Fitting a nanobody to a mixed polar and nonpolar surface

A surface that mixes charged and greasy side chains poses an awkward problem: a binder gains by covering nonpolar atoms, but pays for every polar group it takes out of water without supplying a partner. The site here, a helix and neighbouring strands on citrate lyase holo-[acyl-carrier protein] synthase from Lactobacillales, is such a surface.

The target sequence is: MYKRVFDGATVDLTDMLEAREKRSLRQQQLFAQFPHGTLLCATLNIPGPIKRSETLRLIFDQVMDEVLAQLDGEKILFQKQLDQKTGIEFYLMTLEKASTVKQKMMAIEQTQSIGRLFDLDVLVMANGHMKGLSRRELGLPTRRCLICEADAKECGRSRKHSVEEMQIKIVELIKEFMKEDEYGENPNN

The starting nanobody is: QVQLVESGGSLVQPGGSLRLSCAASGRILSKFGMGWFRQAPGKEREFVAAISADGSSTNYADSAKGRFTLSRDNTKNTVYLQMNSLKPDDTAVYYCAATRNYDVETSASRYSYWGQGTQVTVSS

In silico complex, binder last:
């Protein structure tokens, strides 16, 4: 299982910085086309130099199925998935209210075993600027570390857990979600 | 979830025509790009045709150009592959697939939902 989850191409800091800049530009372009919409930008939080694999794509797709199930399909204006070595990104523009979308996305992040691996970011255009809805602005709990009960941002800043330690936890969460035993059947088969 | 069901696969003589259908349940296909892939025994799955969510753009594999036409009817939540001038080399299981991308995608790895396939056999 570990080798299947982390068997993709390696990426470096330059790759990731470029991906982040392109993501911001895509978000701006979407708001130029849909200035009054609510934007969902979905990514995986994967530590280490391998951000994409077939196993991670299958996990991503299954969580996006839940995302689409929670949203009003009649209000979806645009959707696109980018499958890149720097990670998979999903973009969706909807007419649903941003606060409602944010609450639905938080529920997914909290209730599925692998939902904790996702950033389901909800953005709007406010006063000419892109603005992300925060959990604190909605009076909602902050993210928790995958390994301990500490706040995820505080835990990450302290570098309390090694990349390998976090990767092992991620594999455990994926196993639980897919209910794959140690005989390791390929989910694609 | 999106469930895709292909139909229309049959035995046909060379030079004949078939129309494959792919019906979806669960979700509205109008928000999805759609594609057809095929796989002959002992061969890898290959791209055949793809159409954008709004039907405005299509792409065809070289083996399909001029003979196959992909269309969609979003009111029936269905896509169609019209296959004309069929050849024995077209014998395969044909799979319908859907992607979250609104636009045309030609790589199987970009498709998240797959049907179980329908058999097309072209023989004299």
């Amino acid at each position: 299982m570990y080798k299947r989850v982390f068997d993709g191409a390696t990426v470096d800091l330059t790759d990731m910085l470029e991906a982040r800049e392109k993501r911001s530009l895509r978000q701006q372009q979407l708001f130029a086309q849909f200035p009054h919409g609510t934007l969902l930008c979905a990514t995986l939080n994967i530590p280490g130099p391998i951000k994409r694999s077939e196993t991670l794509r299958l996990i991503f797709d299954q969580v996006m199925d839940e995302v689409l199930a929670q949203l009003d399909g009649e209000k979806i204006l645009f959707q696109k998935q980018l499958d890149q070595k720097t990670g998979i990104e999903f973009y969706l523009m909807t007419l649903e209210k941003a606060s409602t979308v944010k609450q639905k996305m938080m529920a997914i992040e909290q209730t599925q075993s692998i939902g904790r691996l996702f950033d389901l970011d909800v953005l709007v255009m406010a006063n000419g600027h892109m603005k992300g809805l925060s959990r604190r602005e909605l009076g909602l709990p902050t993210r928790r570390c995958l390994i301990c009960e500490a706040d995820a941002k505080e835990c990450g800043r302290s570098r309390k857990h090694s990349v390998e330690e976090m990767q092992i936890k991620i594999v455990e969460l994926i196993k639980e979600f897919m209910k794959e035993d140690e005989y390791g059947e390929n989910p694609n088969n | 979830q999106v469930q895709l069901v292909e139909s229309g696969g049959s035995l046909v003589q060379p030079g004949g025509s078939l129309r494959l259908s792919c019906a979806a349940s669960g979700r509205i296909l109008s928000k999805f790009g759609m594609g057809w892939f095929r796989q002959a025994p002992g061969k890898e799955r290959e791209f055949v045709a793809a159409i954008s969510a709004d039907g405005s753009s299509t792409n065809y594999a070289d083996s399909a150009k001029g003979r196959f036409t992909l269309s969609r009817d979003n009111t029936k939540n269905t896509v169609y592959l019209q296959m004309n001038s069929l050849k024995p080399d077209d014998t395969a299981v044909y799979y319908c697939a859907a992607t979250r991308n609104y636009d045309v995608e030609t790589s199987a790895s970009r498709y998240s939902y797959w049907g179980q396939g329908t058999q097309v056999t072209v023989s004299s």

All structures and binding effects here come from computation rather than measurement. Numbering runs sequentially along each chain, not by an antibody scheme. Each mutant is made from and compared with the current lead, initially the starting nanobody, which has no reliable predicted position on the target.

The first mutant changes the nanobody's Tyr113 to Trp, in CDR3, where the tyrosine has no established contacts. This is predicted to diminish binding, so it is dropped. Neither version docks convincingly, and all we learn is that a larger aromatic ring does not help here.

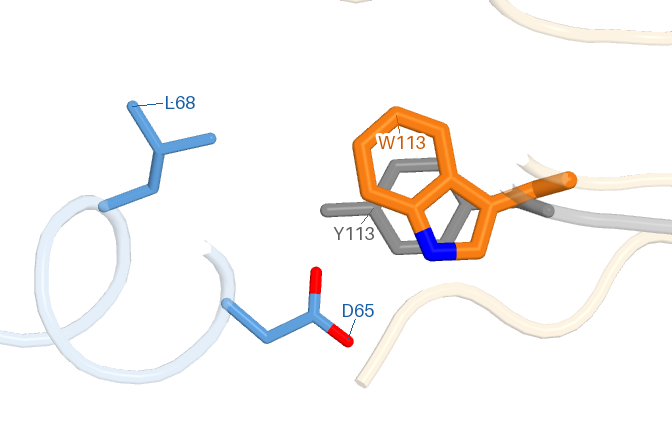
Tyr113 to Trp, with the old side chain gray, the new one orange, and target residues Asp65 and Leu68 blue. In every panel, a dashed line is a polar contact in that particular model; some don't hold up in repeat predictions, and the text doesn't count them.

In CDR1, the next mutation is Ile28 to Leu, again at a residue with unknown partners. Predicted binding is essentially unchanged, and isoleucine stays. The placement remains uncertain, though a neutral result is unsurprising for two nonpolar isomers.

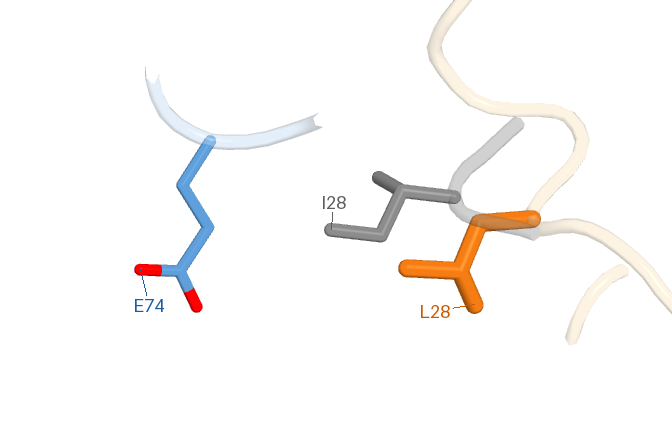
Ile28 to Leu, shown with target Glu74.

Arg100 to Gln removes a positive charge from CDR3, where the arginine has no dependable contacts. The change is predicted to diminish binding and is discarded. No clear binding mode emerges, but the result suggests that simply neutralizing this position is no remedy.

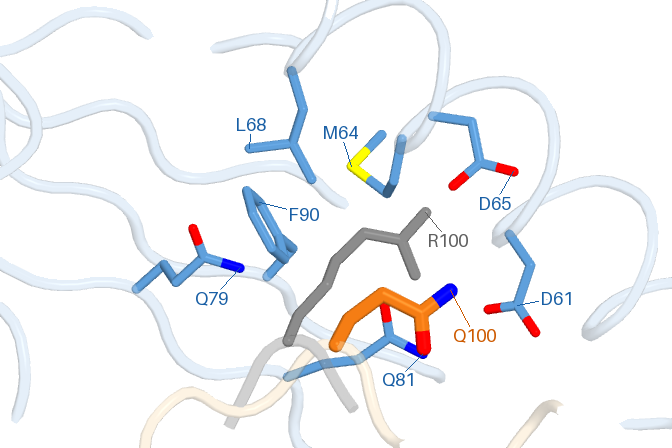
Arg100 to Gln, with target residues including Asp61, Met64 and Leu68.

Tyr113 to Val replaces the CDR3 ring, whose partners are unresolved, with a small branched group. Modelled binding diminishes, so tyrosine is kept. Valine gives no trustworthy complex either; nonpolar character alone seems insufficient at this position.

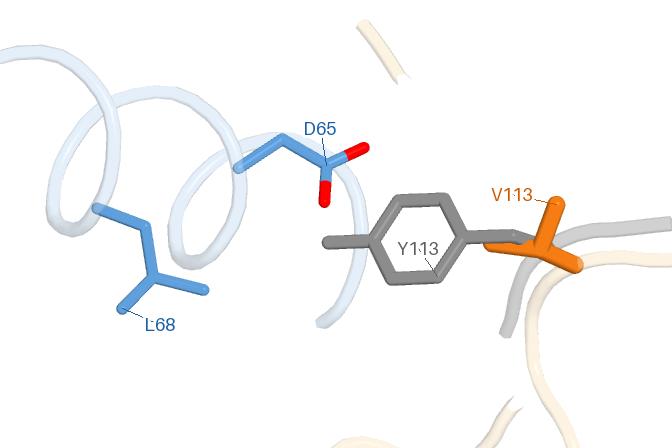
Tyr113 to Val, shown with target Asp65 and Leu68.

Nearby in CDR3, Tyr111 to Asp exchanges another ring with no assigned contacts for a short acid. It is predicted to diminish binding and is set aside. With both complexes uncertain, the contacts offer no explanation.

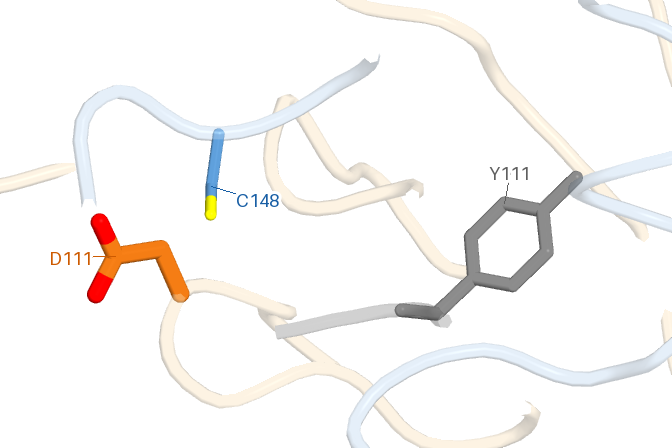
Tyr111 to Asp with target Cys148, the earlier nanobody superimposed on the mutant's pose.

Arg100 to Gly removes the side chain altogether from a CDR3 residue that cannot be placed against the target. Predicted binding diminishes, and the current lead stands. The docking is still unresolved, although glycine generally loosens a loop and offers little surface to bury.

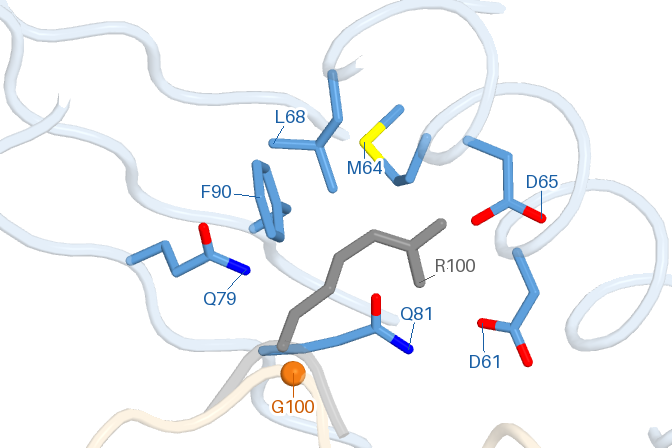
Arg100 to Gly, with target residues including Met64, Leu68 and Phe90.

Tyr102 to Arg puts a positive charge into CDR3 in place of a ring with undetermined neighbours. This is expected to diminish binding and is not kept. There are no reliable new contacts to inspect, but charge may be unwelcome at this position.

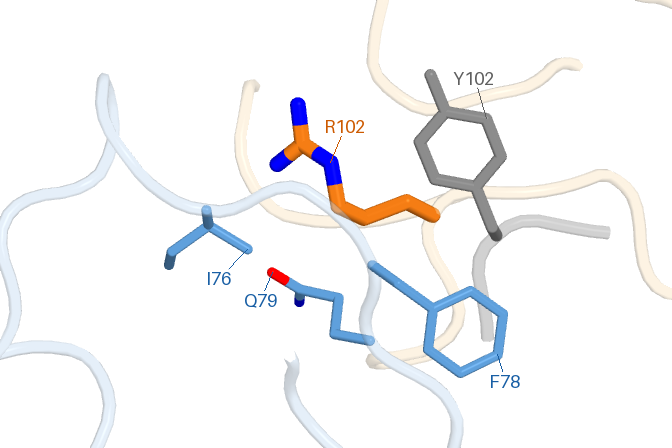
Tyr102 to Arg, shown with target Ile76, Phe78 and Gln79.

Lys31 to Asp reverses a charge in CDR1, where the lysine has no known partner. Computed binding diminishes, so lysine remains. Without a credible complex, the effects of reversed charge and shorter reach cannot be separated.

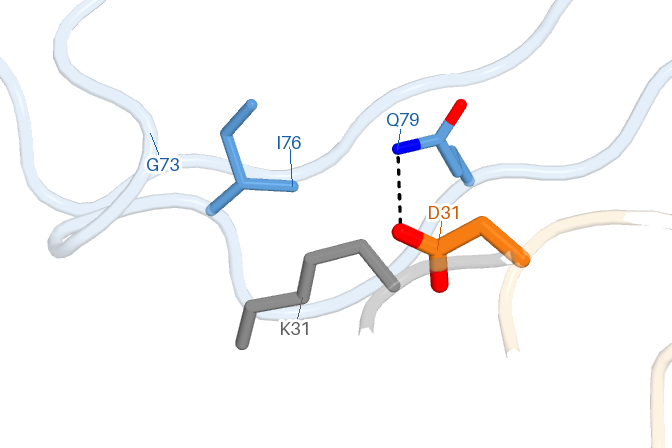
Lys31 to Asp, shown with target Gly73, Ile76 and Gln79.

Asn101 to Gln lengthens a CDR3 amide whose contacts are undefined. The extra methylene is predicted to diminish binding, and the mutation is dropped. The mutant's placement is doubtful too, but since the functional group is the same, length may matter.

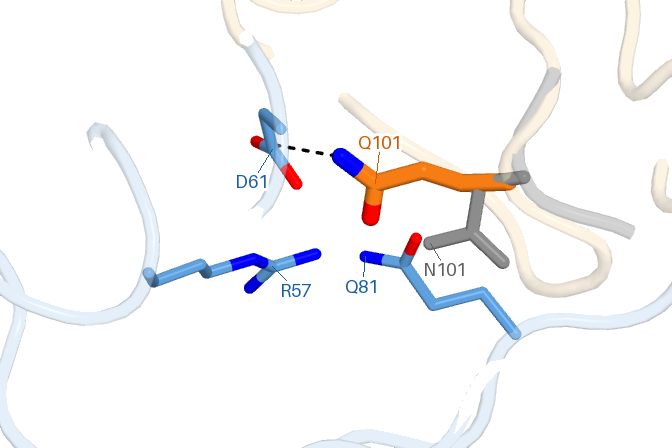
Asn101 to Gln with target Arg57, Asp61 and Gln81, the earlier nanobody superimposed on the mutant's pose.

Tyr113 to Arg trades the CDR3 phenol, still without assigned partners, for a flexible cation. Binding is predicted to diminish, leaving the current lead as it is. No dependable structure explains why, though tyrosine now outperforms a larger ring, a small hydrophobe and a positive charge.

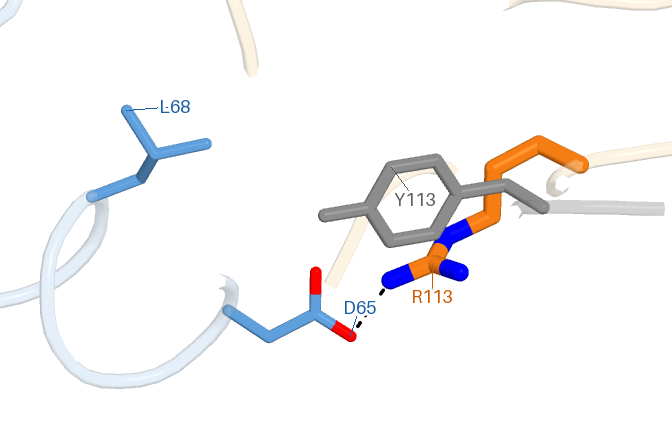
Tyr113 to Arg, shown with target Asp65 and Leu68.

Arg100 to Phe replaces the unplaced CDR3 arginine with a nonpolar ring. This is predicted to boost binding, and the mutant becomes the current lead. The nanobody now adopts a well-defined position. Its Phe100 lies against Asp61, Met64, Asp65 and Leu68 of the target helix and Gln81 and Phe90 of the strands, while its backbone hydrogen-bonds to target Gln79.

The likely reason is that the target's methionine, leucine and phenylalanine form a greasy seat between helix and sheet. A ring can cover that seat, whereas arginine and glutamine would bring polar ends into it and glycine would leave it empty.

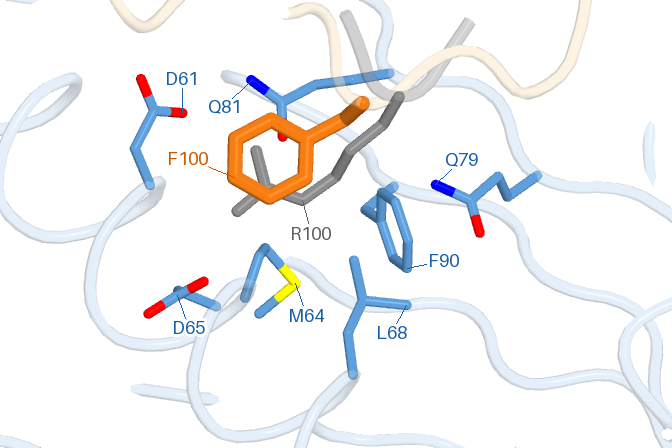
Arg100 to Phe, with target residues including Met64, Leu68, Gln79 and Phe90.

On this new background comes Tyr113 to Asn, at a CDR3 tyrosine that only grazes target Asp61 and Asp65. It is predicted to diminish binding sharply and is rejected. The nanobody loses its defined placement. Such light contacts do not explain so large an effect; perhaps the tyrosine also supports the shape of CDR3, which would fit the losses with tryptophan, valine and arginine.

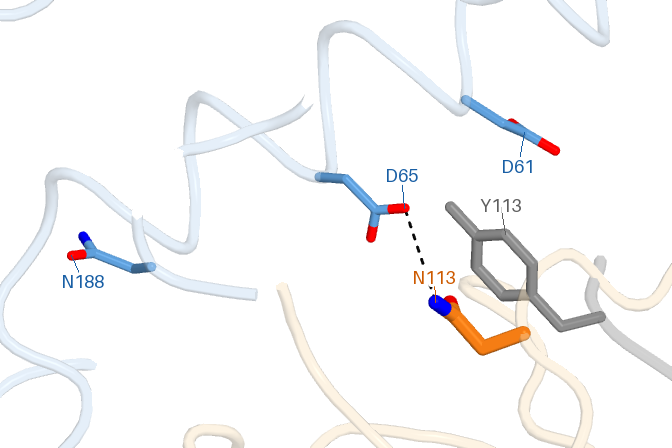
Tyr113 to Asn, shown with target Asp61, Asp65 and Asn188.

Tyr102 to Lys alters a CDR3 residue whose backbone hydrogen-bonds to the backbone of target Gln79. Modelled binding diminishes greatly, so the mutation is not carried forward. The complex again becomes uncertain. Together with the arginine result, this suggests that a positive charge is poorly tolerated here, possibly because it must shed water to approach the strand.

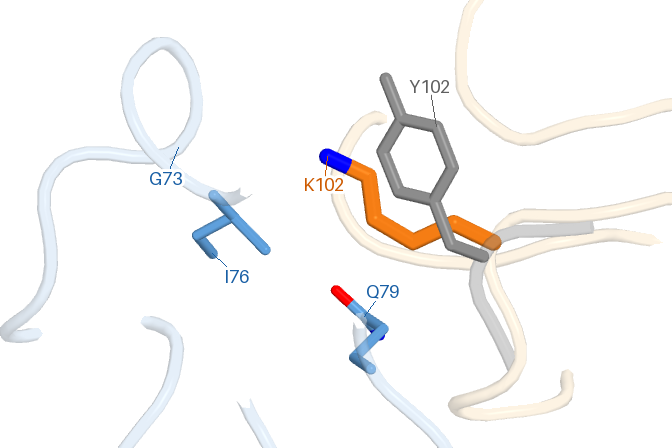
Tyr102 to Lys, shown with target Gly73, Ile76 and Gln79.

Tyr102 to Met puts a flexible thioether at the same position, where tyrosine makes that backbone bond to target Gln79. The mutation is predicted to boost binding greatly and joins Phe100 in the current lead. Met102 rests against target Phe78 and Gln79, the backbone bond is no longer seen, and the nanobody shifts. Contacts appear elsewhere: its Arg27 meets target Leu68, its Lys31 hydrogen-bonds to the backbone of target Ile76, and its Ser112 hydrogen-bonds to target Arg57.

Methionine is flexible like lysine and arginine but uncharged, so it can plausibly mould itself to target Phe78 in a way that rigid tyrosine cannot. Some of the benefit may come from the shift, which brings CDR1 into play.

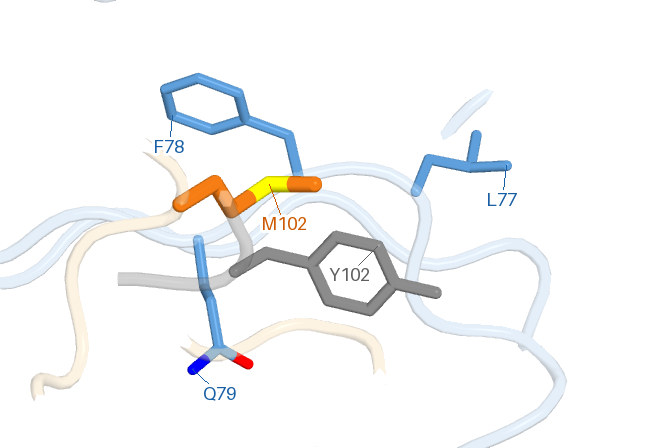
Tyr102 to Met, shown with target Leu77, Phe78 and Gln79.

Next is Phe100 to Pro. In the current lead, this CDR3 ring touches target Asp61, Met64, Leu68, Gln81 and Phe90, with a backbone hydrogen bond to Gln79. Proline is predicted to diminish binding, and phenylalanine stays. The mutant keeps the Gln79 bond and the Gln81 contact but no longer reaches the helix or Phe90 from this position, supporting the idea that covering the nonpolar patch is what makes the ring valuable.

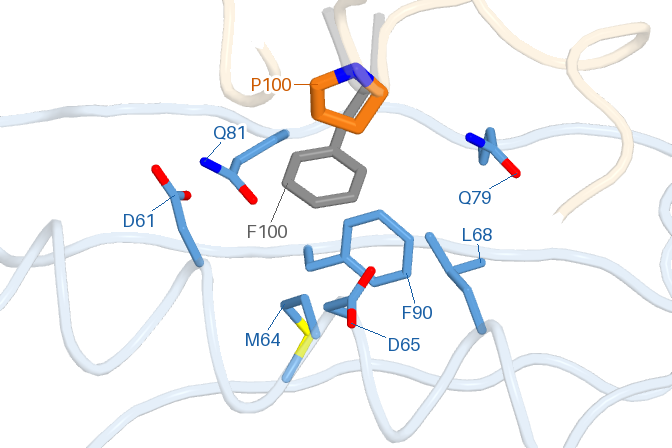
Phe100 to Pro, with target residues including Met64, Leu68, Gln79, Gln81 and Phe90.

Asn101 to Ser shortens a CDR3 residue that leans on target Lys80 and hydrogen-bonds to the backbone of target Gln81. Predicted binding holds about steady, and the current lead keeps asparagine. Serine preserves both interactions, and the nanobody's Met102 picks up a bond between its backbone and that of target Gln79, without evident net benefit. Either small polar residue seems able to do this job, unlike the longer glutamine tried earlier.

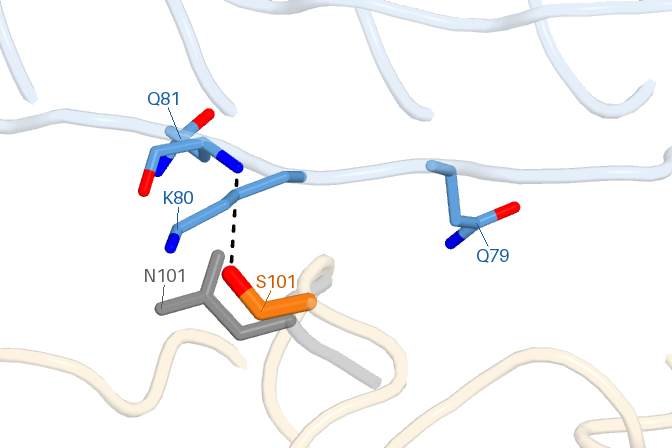
Asn101 to Ser, shown with target Gln79, Lys80 and Gln81.

Ser112 to Gln lengthens a CDR3 residue that hydrogen-bonds to Arg57 and Asp61 on the target helix. The change is predicted to boost binding and enters the current lead. Gln112 lies against target Asp61, and both hydrogen bonds disappear, so the contacts do not readily explain the gain. One possibility is that those bonds are worth little in competition with water, while the longer side chain fits the helix surface better.

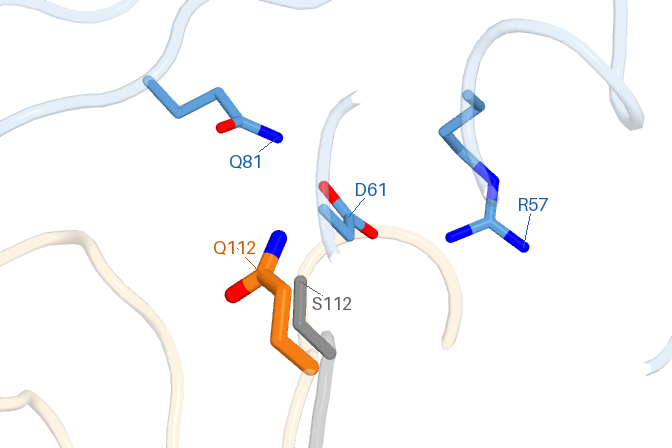
Ser112 to Gln, shown with target Arg57, Asp61 and Gln81.

Asn101 to Lys introduces a long cation where the CDR3 asparagine contacts target Lys80 and bonds to the backbone of target Gln81. Binding is expected to diminish severely, and asparagine is retained. The mutant can no longer be placed with confidence. Repulsion from target Lys80 is a plausible cause, and excess length may add to it, since glutamine also fares poorly while serine is tolerated.

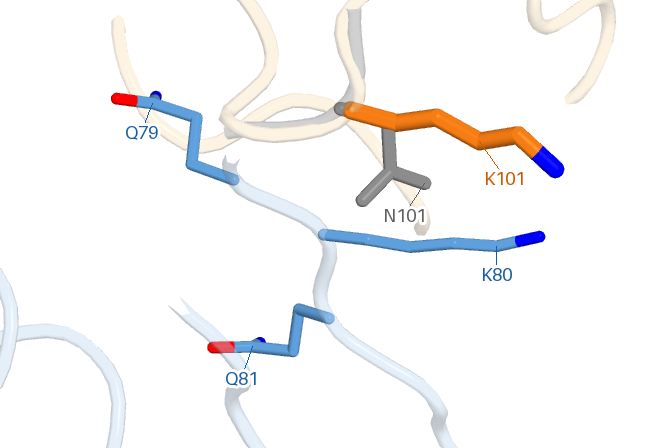
Asn101 to Lys with target Gln79, Lys80 and Gln81, the mutant superimposed on the earlier design's pose.

The best design overall carries Arg100 to Phe, Tyr102 to Met and Ser112 to Gln. Together they are predicted to boost binding greatly over the start, with a confidently modelled interface.

Its sequence is: QVQLVESGGSLVQPGGSLRLSCAASGRILSKFGMGWFRQAPGKEREFVAAISADGSSTNYADSAKGRFTLSRDNTKNTVYLQMNSLKPDDTAVYYCAATFNMDVETSASRYQYWGQGTQVTVSS

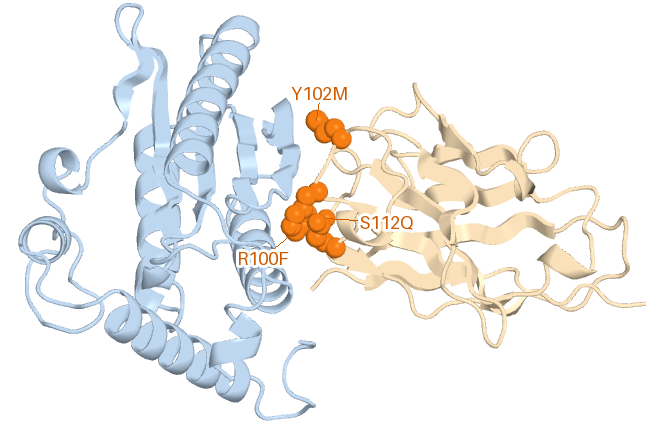
The whole final complex, with the target pale blue, the nanobody pale orange, and side chains that differ from the start as orange spheres.

For this target, the predictions favor a CDR3 that follows the strand around Phe78 to Gln81 and reaches across to the helix. Nanobody position 100 does best with a nonpolar ring covering target Met64, Leu68 and Phe90. Position 101 suits a small, neutral polar residue, asparagine or serine, that bonds to the backbone of target Gln81. Position 102 favors flexible, uncharged methionine against target Phe78. Along the helix, glutamine is preferred to serine at 112, beside target Asp61, and Tyr113, which hydrogen-bonds to target Asp65 in the final model, beats every replacement tried.

CDR1 completes the modelled interface. Its Arg27 forms a salt bridge with target Asp65 and touches Leu68 and Ala69, its Lys31 bonds to the backbone of target Ile76, and its Phe32 rests on target Leu68, though no mutant tests positions 27 or 32. The predictions argue against polar or very small residues at 100, long side chains at 101, positive charge anywhere from 100 to 102, and aspartate at 31 or 111.